A nanobody against a DUF6438 protein from Marivirga

The surface this nanobody covers is a largely helical patch, bordered by loops, on a DUF6438 domain-containing protein from Marivirga. All structures and binding effects here come from computation, and none has been measured.

Target sequence: MNIMKYNFYSFALVLLFLMSCKTSSSSTSAQKAEEIFSLNTTSCMGPCPVFELSLYGDKSLVFNGKENTEVSGKHEVVLTDEQFEALLGIIESADWLSLDNEYKTNMMDLPTQKFTYNRKGISKNVSRYGAGPESIANMSDTILTFVQEQVFNK

Starting binder: QVQLQESGGGLVAAGGSLRLSCAASGNTSRILYMGWYRQAPGKERELVASIGKFGATDYADSVKGRFTISRDNAKNTVYLAMASLKPEDTAVYYCAAGIPFYWRGRYKREEFYDYWGQGTQVTVSS

Computed backbone of the complex, before any changes:
Amino acid sequence: MNIMKYNFYSFALVLLFLMSCKTSSSSTSAQKAEEIFSLNTTSCMGPCPVFELSLYGDKSLVFNGKENTEVSGKHEVVLTDEQFEALLGIIESADWLSLDNEYKTNMMDLPTQKFTYNRKGISKNVSRYGAGPESIANMSDTILTFVQEQVFNK
Amino acid sequence: QVQLQESGGGLVAAGGSLRLSCAASGNTSRILYMGWYRQAPGKERELVASIGKFGATDYADSVKGRFTISRDNAKNTVYLAMASLKPEDTAVYYCAAGIPFYWRGRYKREEFYDYWGQGTQVTVSS
């Protein structure tokens, strides 16, 4: 009768510790992969740059230069703190809360620029086919210029 | 919408130095590239040096090691320090500024610059 009591308490304690450890590991992995910004562009009638860019909360950057870019192909890098802060400063020069989800014009043969912003409790998707406020109108060219100059040294 | 004002040209003896300045005014927030082009009599206008908004530089081979481009973003001003000047550096030097949709380097053609100065003469005597 006394031997079963000690064995039962010993097994119960071990089970409780194992369940606690698994929950913590999953939360850390999910936070590391969060995409905070993306920009995707399409072709136009001229030699418009066509590229994809994703910035993550762990300071990783994925860039894919598809057409008419100085940096071609897919690149994955981890930004320095200085690079991350500078790129984020360009992105956050726009007031994402105040933007419409879509800007378009009746002009033909323009590129489409698709922005995703997920930071500071804001989740915003903006599709731009021409038009839009100055803060978003210049952002694609400014980001591409920054990334090619400061991240890829081109 | 953007105005470029050049200064610092003139006559200098071979081996001498000059410093060109180009001040941009107006709607300068959209300027991504500034550069210096030159045109000698009977020749096509050619790139001398360019600088991106974030400090990347490019130089024509003929001026590497002798010329230095720099940029003061607070003043919207670009400078060309020219040293060890040669008679073949004699030209009209033009400041250019732009917001090209195209990546820097591959499309350094003058048609991708939206704004141009009136030019400043540099004459290098032998």
């Amino acid at each position: 009768m006394n031997i079963m009591k000690y064995n039962f308490y010993s097994f119960a304690l071990v089970l409780l510790f194992l369940m606690s450890c698994k929950t913590s590991s999953s939360s850390t992995s999910a936070q590391k992969a969060e995409e905070i910004f993306s920009l995707n562009t399409t072709s136009c009638m001229g030699p418009c740059p066509v590229f994809e860019l994703s910035l993550y909360g762990d300071k990783s950057l994925v860039f894919n230069g598809k057409e008419n870019t100085e940096v071609s192909g897919k690149h994955e890098v981890v930004l320095t703190d200085e690079q991350f802060e500078a790129l984020l400063g360009i992105i956050e020069s726009a007031d994402w809360l105040s933007l419409d989800n879509e800007y378009k014009t009746n002009m033909m043969d323009l590129p489409t620029q698709k922005f995703t912003y997920n930071r500071k409790g804001i989740s915003k998707n903006v599709s731009r086919y021409g038009a839009g406020p100055e803060s978003i109108a210049n952002m694609s060219d400014t980001i591409l210029t920054f990334v090619q100059e400061q991240v890829f040294n081109k | 919408q953007v105005q470029l004002q050049e200064s610092g040209g003139g006559l200098v003896a071979a081996g001498g130095s000059l410093r060109l300045s180009c001040a941009a005014s107006g709607n300068t927030s959209r300027i991504l590239y500034m550069g210096w082009y030159r045109q000698a009599p009977g020749k096509e206008r050619e790139l001398v040096a360019s600088i991106g908004k974030f400090g990347a530089t490019d130089y024509a081979d003929s001026v590497k090691g002798r010329f230095t481009i720099s940029r003061d973003n607070a003043k919207n001003t670009v400078y060309l320090a020219m040293a060890s000047l040669k008679p073949e550096d004699t030209a009209v030097y033009y400041c250019a500024a732009g917001i090209p949709f195209y990546w820097r380097g591959r499309y350094k053609r003058e048609e991708f610059y939206d704004y141009w100065g009136q030019g400043t003469q540099v004459t290098v005597s032998s």

Numbering runs sequentially along each chain, without an antibody scheme. Each step makes one mutation in the binder and is compared with the baseline, the best design so far.

How does predicted affinity change with F54Y, in CDR2? It falls sharply. The binder's F54 nestles among the target's I90, T142, T145, F146, E149 and Q150, with backbone hydrogen bonds to the last two. With tyrosine, the complex cannot be modelled reliably. The added hydroxyl probably lacks room or a polar partner in this partly hydrophobic pocket.

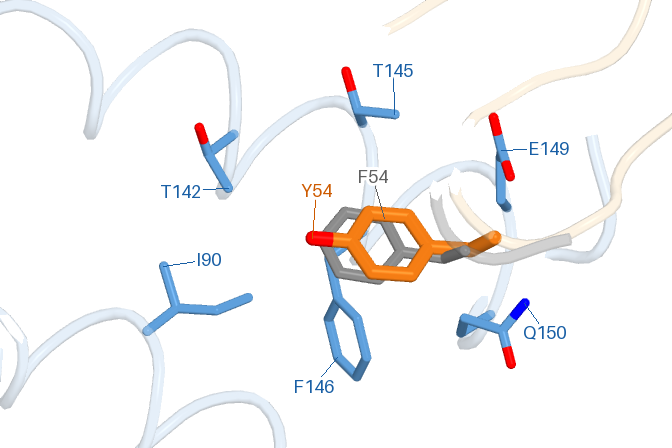
F54Y with the target's I90, T142, T145, F146, E149 and Q150, showing the old side chain in gray, the new in orange and target residues in blue. The close-ups each come from a single predicted structure, whose polar contacts are dashed; only those that persist from model to model count as bonds in the text.

Is predicted binding stronger or weaker with W103Y, in CDR3? Weaker. The tryptophan rests against the target's loop residue N68, whereas tyrosine lies against L144 and hydrogen-bonds to T145 on the helix. The binder's R104 also gains contact with E70. These gains apparently do not make up for losing the broader ring.

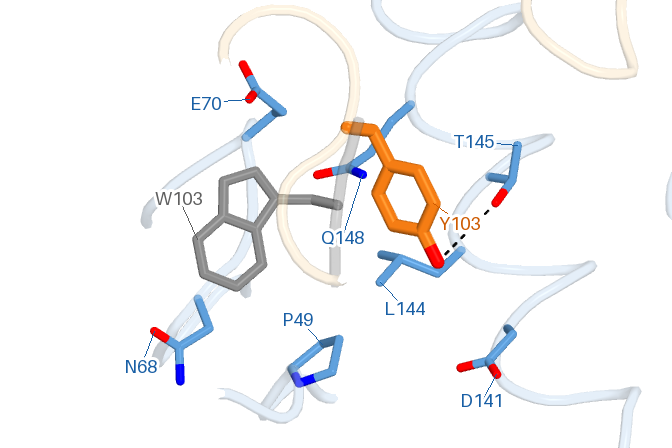
W103Y with target residues including N68, E70, L144 and T145.

Does G55R, in CDR2, improve the fit to the target? No, predicted binding worsens. The glycine backbone hydrogen-bonds to the target's E149. Arginine only grazes that glutamate, and the binder's Y102 loses contact with the target's C48. Backbone geometry seems to matter more here than an opposite charge.

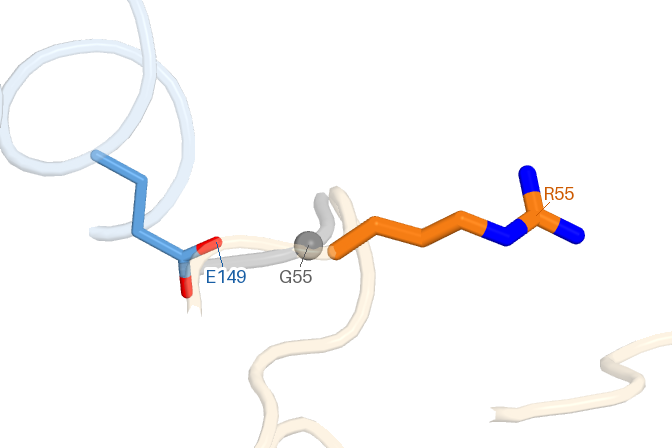
G55R with the target's E149.

What does G52D, in CDR2, do to predicted affinity? It lowers it greatly. The glycine just brushes the target's E149, and the aspartate variant finds no convincing placement. Crowding is a plausible cause, perhaps compounded by putting one acid beside another.

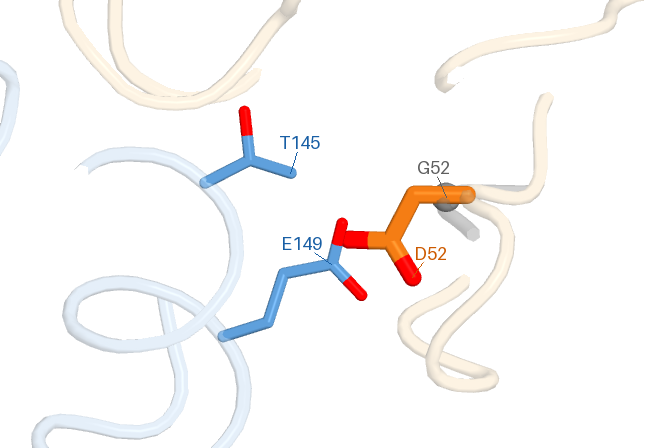
G52D laid onto the baseline's pose, with the target's T145 and E149.

What would you expect I99W, in CDR3, to do to binding? Probably weaken it a great deal. The isoleucine makes no lasting contact with the target, yet tryptophan leaves the binding position uncertain. The contacts do not explain this, though a bulky ring might disturb the loop's shape.

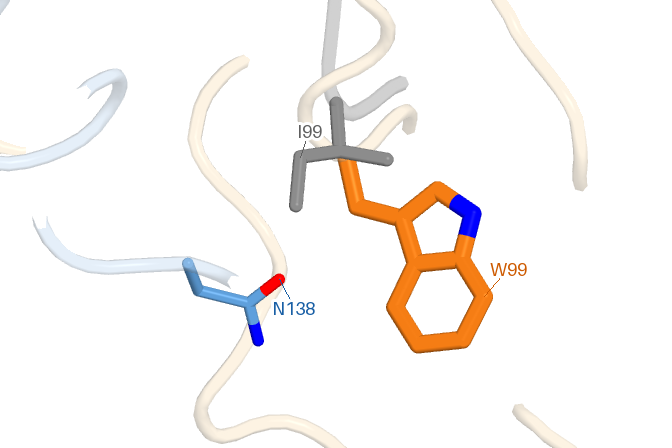
I99W with the target's N138.

What change in predicted affinity follows G52N? It drops steeply. Where glycine lightly meets the target's E149, asparagine yields no dependable model of the complex. It is about the size of aspartate but neutral, so charge repulsion alone is unlikely to be the problem at this position.

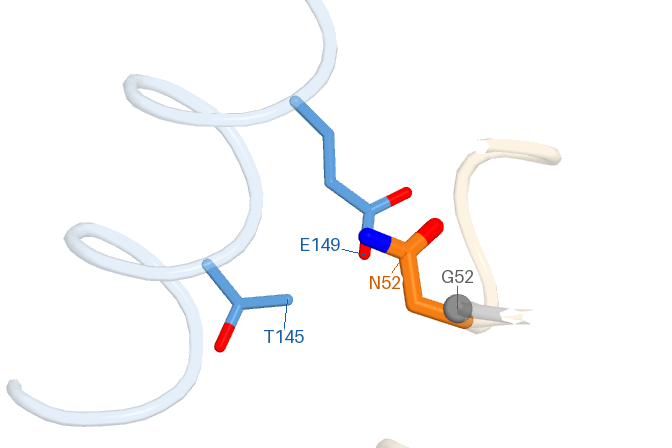
G52N laid onto the baseline's pose, with the target's T145 and E149.

Is the CDR3 variant R104F predicted to bind more strongly or more weakly? Neither; it is about equal, and the baseline stays. Arginine and phenylalanine both only skim the target's E70, which suggests that the positive charge contributes little in this pose.

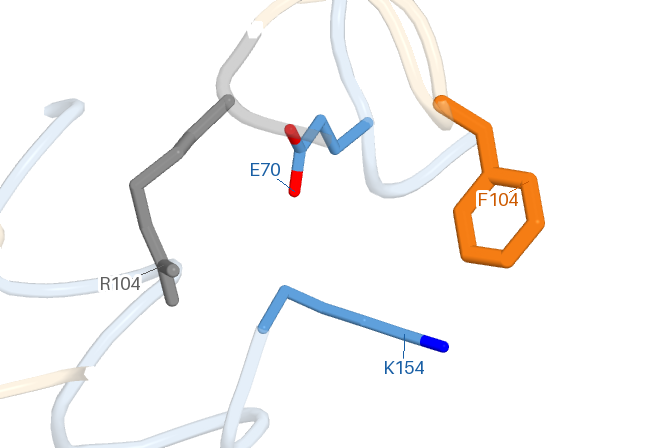
R104F with the target's E70 and K154, the old binder laid onto the new pose.

Does R106M, in CDR3, make a better match with the target? No, predicted binding is essentially unchanged. Arginine grazes the target's E70, while methionine settles against P47. A nonpolar side chain suits a proline ring, but this contact brings no clear gain and the mutation is not kept.

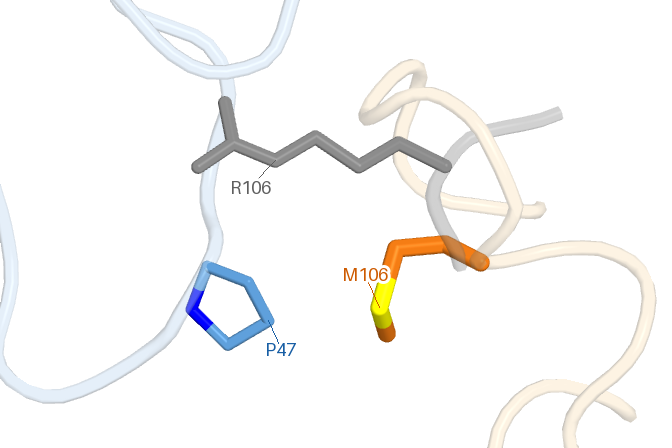
R106M with the target's P47, the old binder laid onto the new pose.

How does R30Y, in CDR1, affect predicted affinity? It lowers it severely. The arginine lies against the target's N138, and with tyrosine no trustworthy arrangement emerges. A flexible, positive side chain may suit this polar stretch, which includes the target's E134, better than a rigid ring.

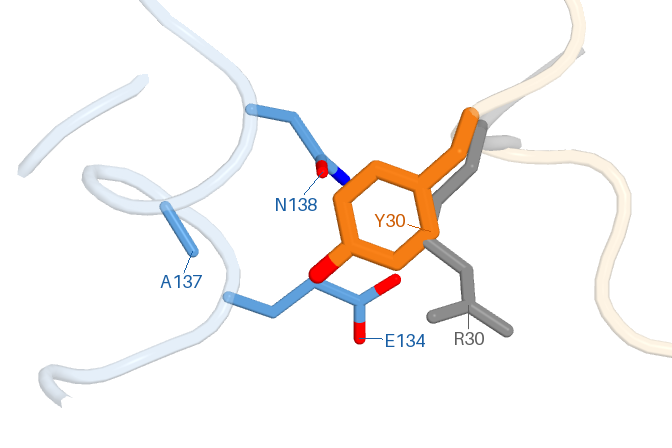
R30Y laid onto the baseline's pose, with the target's E134, A137 and N138.

What should G52R do to the strength of binding? Probably weaken it. Glycine's faint contact with the target's E149 again gives way to an uncertain complex. The predicted loss is smaller than with aspartate or asparagine, but even a charge complementary to E149 does not appear to pay for adding a side chain.

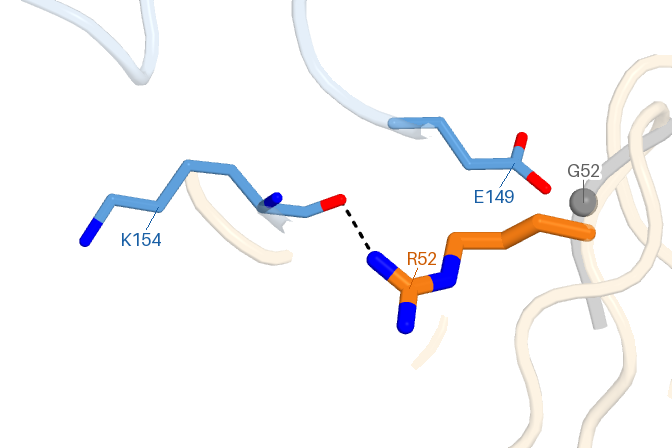
G52R with the target's E149 and K154.

Which way does predicted affinity move with G52L? It falls a long way. Leucine, replacing the glycine at the edge of the target's E149, also gives no reliable pose. Acidic, neutral polar, basic and hydrophobic replacements all fare worse, so the position likely needs glycine's small size or backbone freedom.

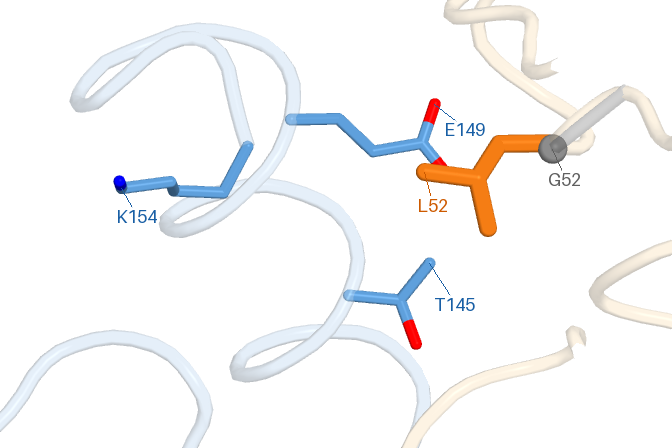
G52L laid onto the baseline's pose, with the target's T145, E149 and K154.

Stronger or weaker: what is the prediction for P100R, in CDR3? Much stronger, and it becomes the baseline. Arginine, like proline, makes only glancing contact with the target's D141, but the pose shifts. The binder's F101 gains a backbone hydrogen bond to D141 and packing against P49 and L144, while its R30 leaves N138 and its Y102 leaves C48. Removing proline's constraint may let the loop seat better, with the positive charge perhaps helping near an acid.

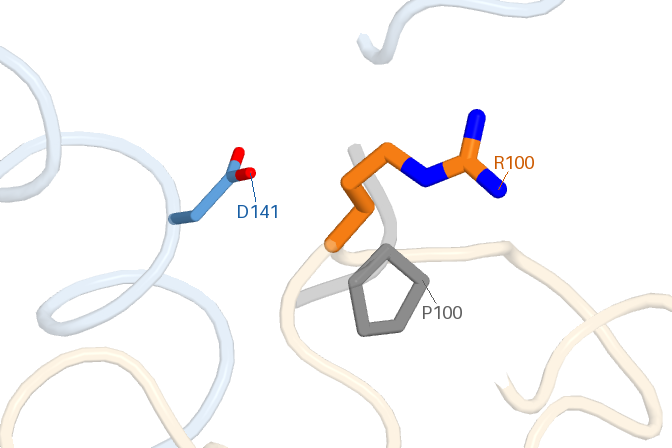
P100R with the target's D141.

Does K108Y, in CDR3, improve complementarity? Yes, predicted binding improves, and this mutation joins P100R in the baseline. Lysine has no steady contact, while tyrosine brushes the target's Q148 and E149. The binder's W103 gains the target's F63 and gives up N68. Its F101 loses P49, and its Y107 loses a hydrogen bond to E149. The benefit may be indirect, through a loop adjustment that brings W103 against an aromatic partner.

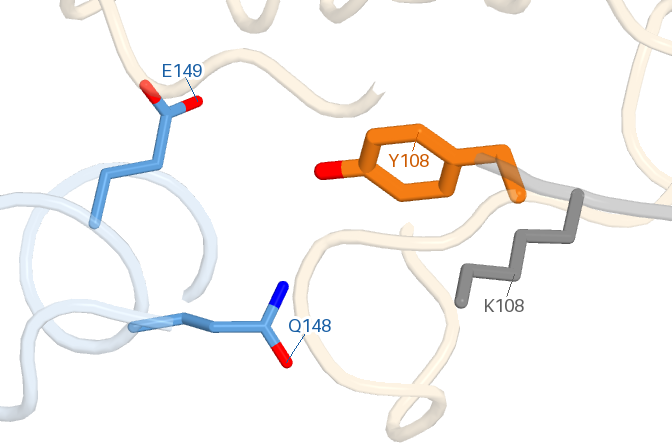
K108Y with the target's Q148 and E149, the old binder laid onto the new pose.

What does W103K do to predicted affinity? It cuts it drastically. The tryptophan now sits against the target's P49, F63, T69 and E70, and the lysine variant cannot be placed with confidence. As with tyrosine earlier, the replacement probably fails to supply tryptophan's broad, flat surface.

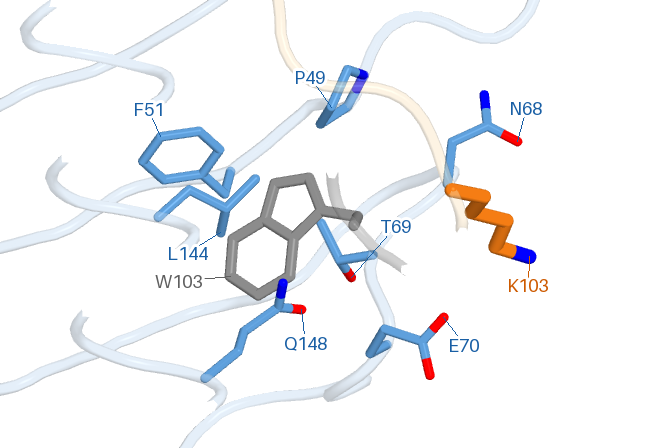
W103K with target residues including P49, N68, T69 and E70.

What effect on binding would you expect from G105H, in CDR3? Probably none to speak of. Glycine lightly touches the target's E70, Q148 and K154, whereas histidine leans on E70 and hydrogen-bonds to it. That bond may merely offset the cost of shedding water or stiffening the loop. The baseline stays.

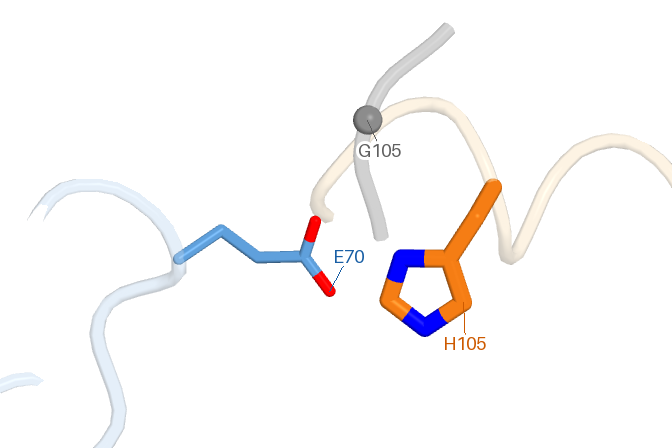
G105H with the target's E70, the old binder laid onto the new pose.

How does predicted affinity respond to R104H? It falls heavily. The arginine now only grazes the target's Q148, yet histidine leaves the complex without a credible pose. The contacts do not explain the loss. Phenylalanine was tolerated here, but on the earlier baseline, so the two results are not directly comparable.

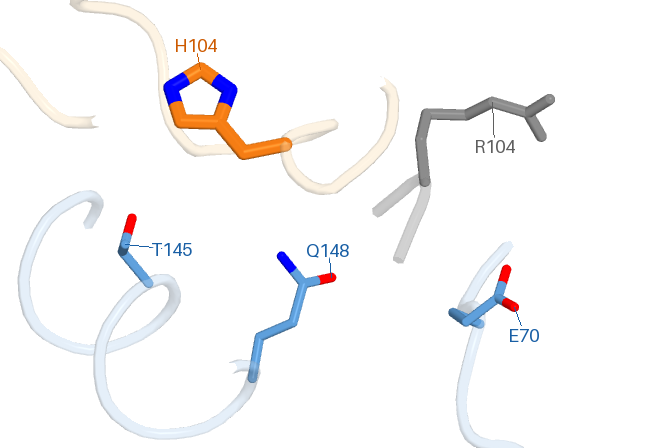
R104H laid onto the baseline's pose, with the target's E70, T145 and Q148.

Which design comes out best? The one carrying P100R and K108Y. It is predicted to bind far better than the start, and its interface is modelled with confidence.

Final binder: QVQLQESGGGLVAAGGSLRLSCAASGNTSRILYMGWYRQAPGKERELVASIGKFGATDYADSVKGRFTISRDNAKNTVYLAMASLKPEDTAVYYCAAGIRFYWRGRYYREEFYDYWGQGTQVTVSS

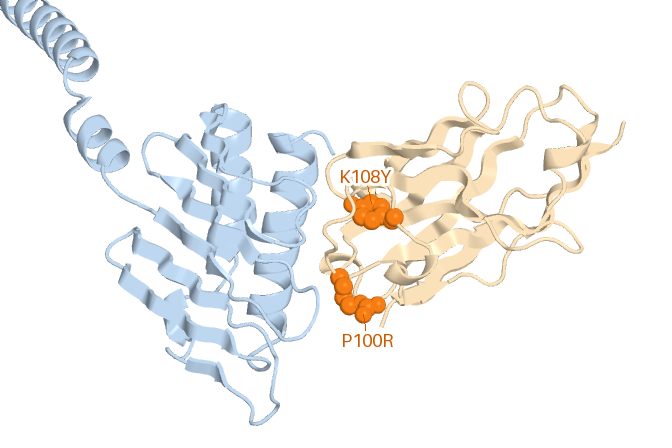
The final complex, with the target in pale blue, the binder in pale orange and the side chains changed from the start as orange spheres.

What does this target want from a binder? Along the helix, the predictions favor phenylalanine at binder position 54, seated by the target's I90 and F146. They favor a CDR2 backbone that hydrogen-bonds to E149 from positions 53 to 56, with glycine at 52 and 55. In CDR1, the binder's R30 forms a salt bridge with E134 in the final model, and its L32 rests on D141 and T142.

In CDR3, they favor arginine over proline at 100 and tyrosine over lysine at 108, apparently for how these seat their neighbours. The binder's F101 lies along the target's D141, L144, T145 and Q148, and its W103 offers a large ring to P49, F63, T69 and E70.

The predictions argue against a side chain at 52, arginine at 55, tyrosine at 30 or 54, tryptophan at 99, histidine at 104 and smaller residues at 103. The new contacts made at 105 and 106 bring no clear predicted benefit.